Changes to a minibinder against ribosomal protein uS9

The target was small ribosomal subunit protein uS9 from Mycolicibacterium smegmatis.

Target sequence: TDVTETEVVTESAEPREPVIIDRPIQTVGRRKEAVVRVRLVPGTGQFNLDGRTLENYFPNKVHQQLIKAPLVTVDRVDQFDIYAHLDGGGPSGQAGALRLAIARALILVQPEDRPALKKAGFLTRDPRAIERKKYGLKKARKAPQYSKR

Starting binder, the first baseline: SEEEFLRLIKNLLEVADDIRKADSVDEIKRAVKEGEARLGLKAEIEKVEEKDGKLHVVFTLSRGLRVEIFIDEDDVVMIFQGEEELIVPLPNQ

All structures and effects described here were predicted computationally, and although plausible, none was verified by measurement.

The first step changed the binder's loop aspartate 52 to glutamate and its strand phenylalanine 80 to methionine, which was predicted to diminish binding. Asp52 had formed salt bridges with target Arg104, Arg114 and Lys118; the longer glutamate lost Arg104, along with packing against Leu123 and Thr124. Met80 lost contact with target Val28, and the binder shifted. Neither change could be blamed alone, and both were dropped.

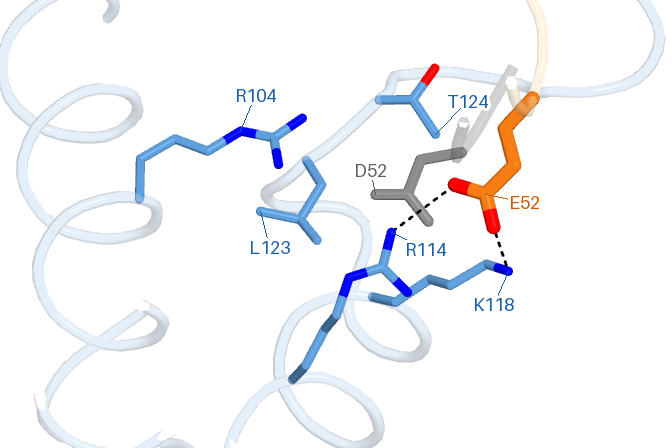
Aspartate 52 (gray) to glutamate (orange), with target Arg104, Arg114, Lys118, Leu123 and Thr124 in blue. These views use one predicted model apiece and draw its polar contacts as dashes; the text follows the consensus of the predictions, so the two can differ.

Changing leucine 6 to glutamate, in the first helix, was expected to leave affinity about the same. Leucine had only grazed target Arg37, and glutamate merely brushed Arg37 and His85, forming no salt bridge despite its charge. Leu6 stayed.

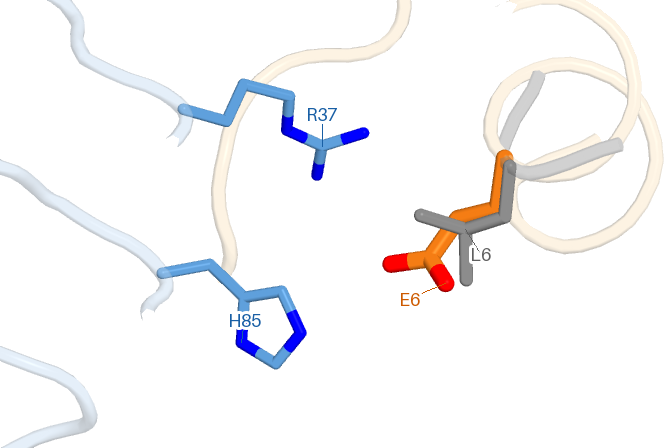
Leucine 6 to glutamate, with target Arg37 and His85.

Next came aspartate 17 to glutamate, in the same helix, and phenylalanine 80 to leucine, with little effect on predicted binding. Either acid paired with target Arg30. Leu80 gave up target Val28 but kept its backbone hydrogen bond to Gln26, although the binder shifted. The baseline stood.

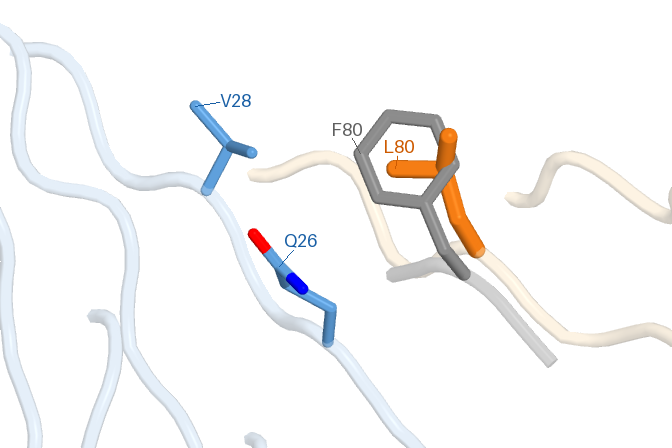
Phenylalanine 80 to leucine, with target Gln26 and Val28.

Valine 77 to leucine, in the fourth strand, together with proline 89 to tryptophan, in the tail loop, was expected to reduce affinity greatly. Val77 had rested against target Leu100 and Arg104, while Pro89 had scarcely met Arg37 and Arg39. The variant could not be placed reliably on the target, so its contacts were unknown. It was discarded.

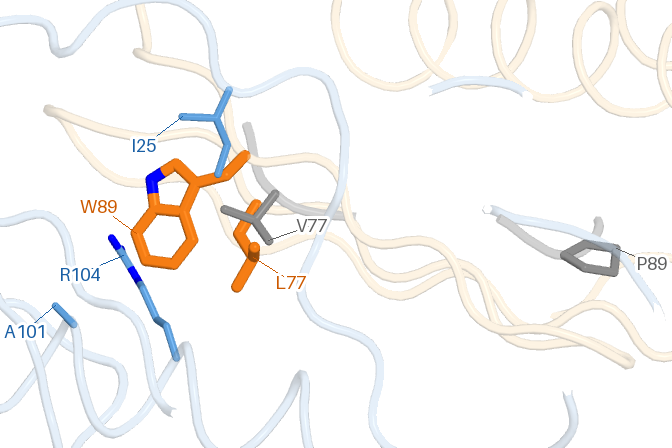
Valine 77 to leucine and proline 89 to tryptophan, with the old binder overlaid on the new pose, beside target Ile25, Ala101 and Arg104.

On its own, proline 89 to glutamine was predicted to diminish binding sharply, again leaving no trustworthy placement. Proline's faint contacts did not explain this. Its ring restricts the backbone, so it may have held the tail in a shape that let its neighbors reach the target. Pro89 remained.

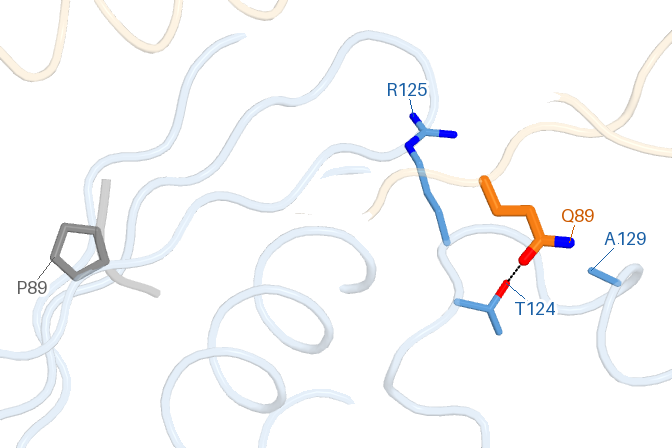
Proline 89 to glutamine, with the old binder overlaid on the new pose, beside target Thr124, Arg125 and Ala129.

The following step changed leucine 90 to isoleucine, also in the tail, and was expected to enhance affinity. Both side chains lay against target Arg37, Val38, Arg39, Tyr83 and Ala84, but isoleucine reached Gln26 in place of His85. Branching nearer the backbone perhaps fitted this strand surface better or steadied the tail. This became the baseline.

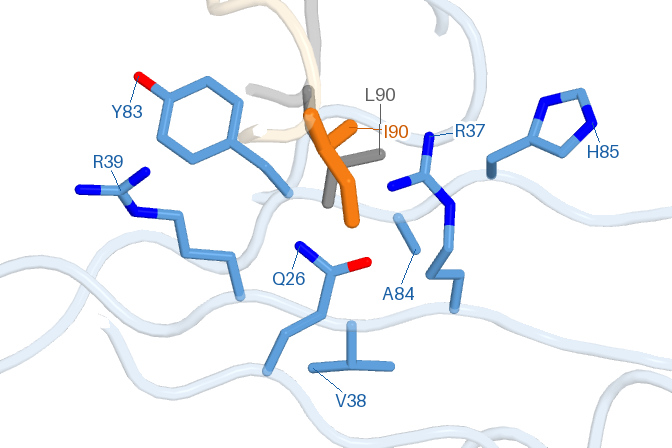
Leucine 90 to isoleucine, with target Gln26, Arg37, Val38, Arg39, Tyr83, Ala84 and His85.

With lysine 51 to glutamate in the first strand and valine 76 to isoleucine in the fourth, the design was expected to be a slightly stronger binder. Lys51 had sat near the like charge of target Arg114, whereas Glu51 formed salt bridges with Arg114 and Arg104. Binder Asp52 lost its own bridge to Arg104, possibly limiting the gain. Ile76 preserved valine's backbone bond and packing with target Arg30. Both changes were carried forward, their contributions unseparated.

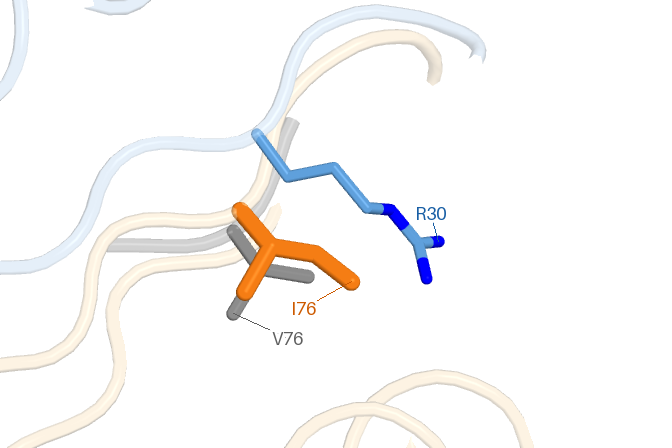
Valine 76 to isoleucine, with target Arg30.

Aspartate 23 to tyrosine, in a loop, combined with phenylalanine 80 to leucine, left predicted affinity essentially level. Position 23 traded a salt bridge with target Lys133 for packing against Lys142, perhaps an even exchange, and Leu80 again held target Gln26 while losing Val28. Neither was kept.

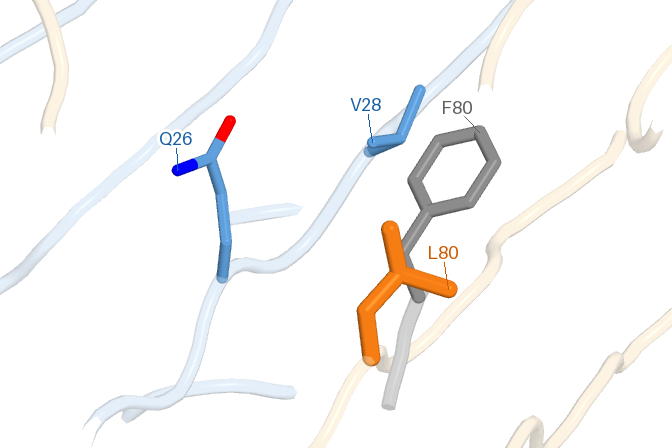
Phenylalanine 80 to leucine, beside target Gln26 and Val28.

Changing lysine 54 to valine in the second strand and asparagine 92 to glycine in the tail was not expected to alter affinity appreciably. Valine removed a positive charge near target Arg104 but gave up packing against Arg125. Glycine kept a backbone bond to target Asn48 and lost Tyr83. Gains and losses may have cancelled, and the baseline was unchanged.

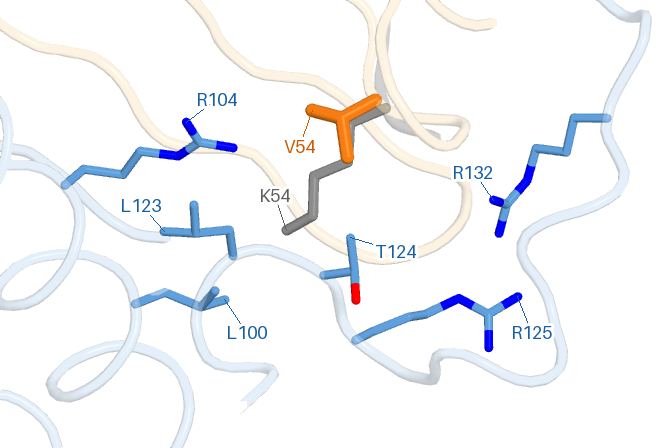
Lysine 54 to valine, with target Arg104, Leu123, Thr124 and Arg125.

The next step changed loop alanine 22 to methionine and returned isoleucine 76 to valine, which was expected to reduce affinity. Ala22's backbone hydrogen bond to target Tyr135 disappeared, while Val76 met target Arg30 just as isoleucine had. Bulky methionine may have displaced the loop, though a cost from valine could not be excluded. Both were rejected.

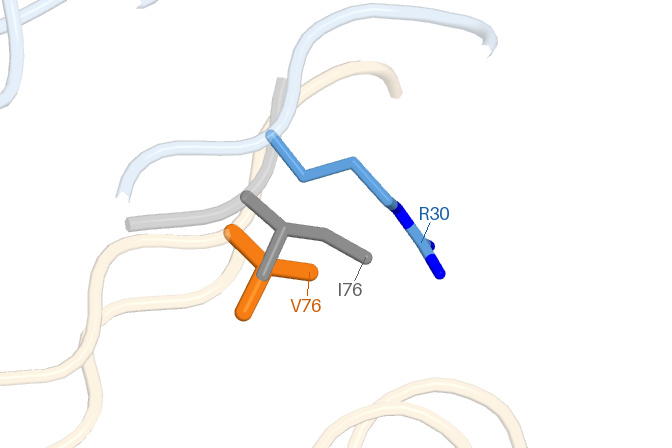
Isoleucine 76 to valine, with target Arg30.

A design combining phenylalanine 80 to glutamine with glycine 82 to isoleucine, just past the fourth strand, was expected to be a much weaker binder. Gln80 kept the backbone bond to target Gln26 and lost Val28, but so had the tolerated leucine. Position 82 hardly touched target Pro24 either way. Polarity at 80 or lost glycine flexibility at 82 might explain what these contacts did not. The baseline held.

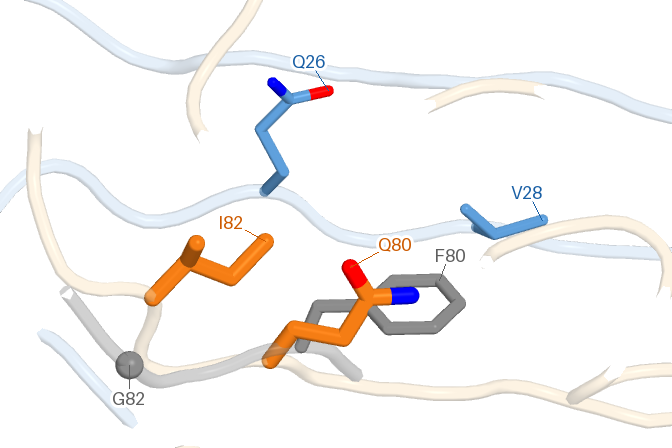
Phenylalanine 80 to glutamine and glycine 82 to isoleucine, with target Gln26 and Val28.

Lysine 54 to valine, now paired with valine 88 to proline in the tail, was predicted to boost binding. Val54 again removed the charge near target Arg104. The binder shifted, and the backbone at 88 bonded to target Gln26 and Arg39 instead of Gln26 and Arg37. Since Val54 had appeared in a neutral pair, stiffening by proline was a plausible cause, though it was never tested alone. Both entered the baseline.

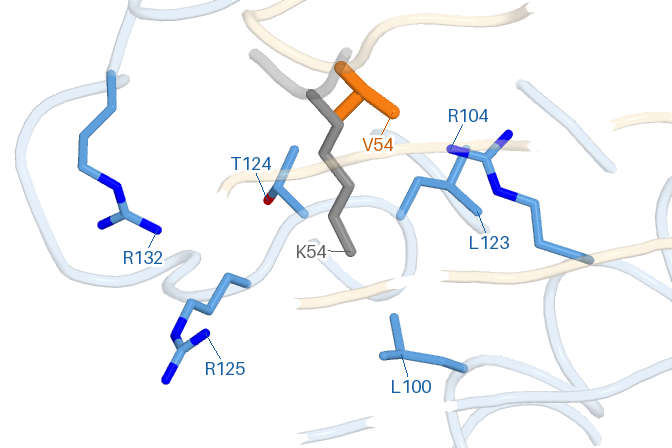
Lysine 54 to valine, beside target Arg104, Leu123, Thr124 and Arg125.

Phenylalanine 80 to leucine was then tried alone, and predicted binding hardly moved. Packing against target Val28 vanished while the backbone bond to Gln26 survived, suggesting that the aromatic ring was dispensable. With nothing gained, Phe80 stayed.

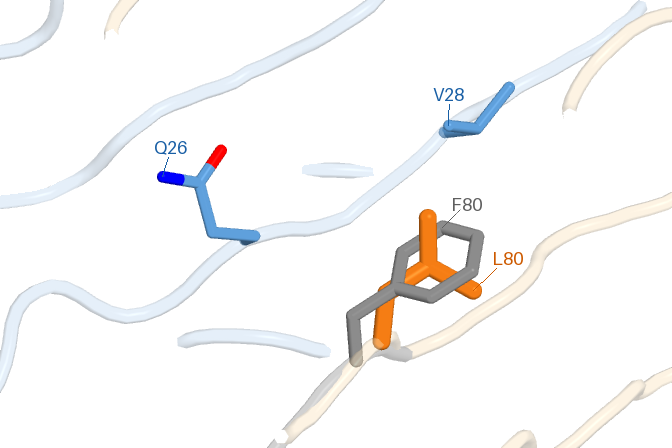
Phenylalanine 80 to leucine, near target Gln26 and Val28.

Aspartate 75 to asparagine with phenylalanine 80 to leucine, both in the fourth strand, was predicted to diminish binding. Asp75 had formed salt bridges with target Arg31 and Arg125; neutral asparagine managed only a hydrogen bond to Arg31 and packing against Leu100. Because Leu80 alone had made little difference, the missing charge was the likely cause. Neither change was adopted.

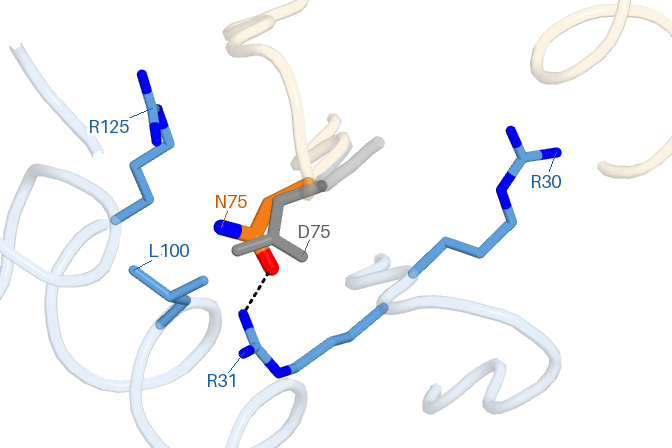
Aspartate 75 to asparagine, with target Arg30, Arg31, Leu100 and Arg125.

Two loop changes, aspartate 23 to tryptophan and glycine 53 to glutamine, were expected to leave affinity much as it was. Neither position had a firm contact in this baseline. Trp23 settled against target Lys138 and Gln53 against Ala140, but binder Asp75 lost its bridge to target Arg125, perhaps offsetting them. The baseline was retained.

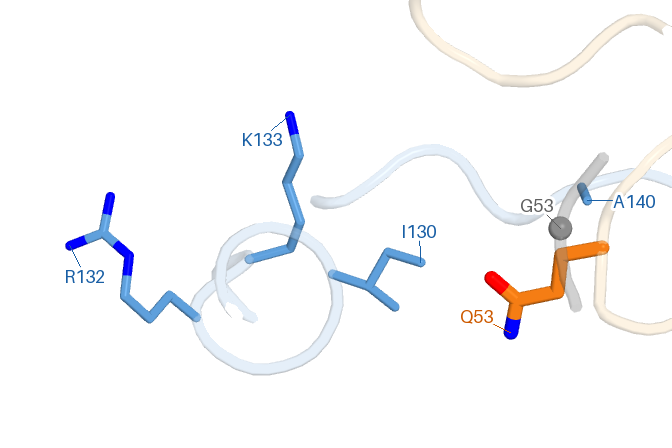
Glycine 53 to glutamine, with target Ile130, Arg132, Lys133 and Ala140.

The best design carried lysine 51 to glutamate, lysine 54 to valine, valine 76 to isoleucine, valine 88 to proline and leucine 90 to isoleucine. It was expected to be a far stronger binder than the start.

Final sequence: SEEEFLRLIKNLLEVADDIRKADSVDEIKRAVKEGEARLGLKAEIEKVEEEDGVLHVVFTLSRGLRVEIFIDEDDIVMIFQGEEELIPPIPNQ

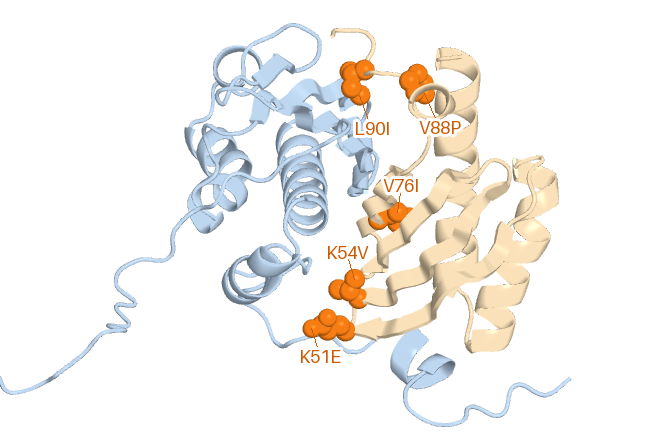
The final complex, with the target pale blue, the binder pale orange and the changed side chains as orange spheres.

The predictions favored a binder whose fourth strand paired with the target, the backbones of positions 76, 78 and 80 bonding to target Arg30, Val28 and Gln26. Hydrophobic side chains suited this strand, with phenylalanine or leucine acceptable at 80. Around it, the basic target surface favored acids: binder Asp75 facing Arg31 and Arg125, Glu51 and Asp52 near Arg114 and Lys118, and either acid at 17 facing Arg30. The tail fared best with prolines at 88 and 89 and isoleucine at 90, lying against target Arg37, Arg39, Tyr83 and Ala84.

The predictions argued most clearly against replacing binder Pro89 or neutralizing Asp75. On evidence from paired changes only, they also discouraged lysines at 51 and 54, Glu52 with Met80, Met22 with Val76, and especially Gln80 with Ile82.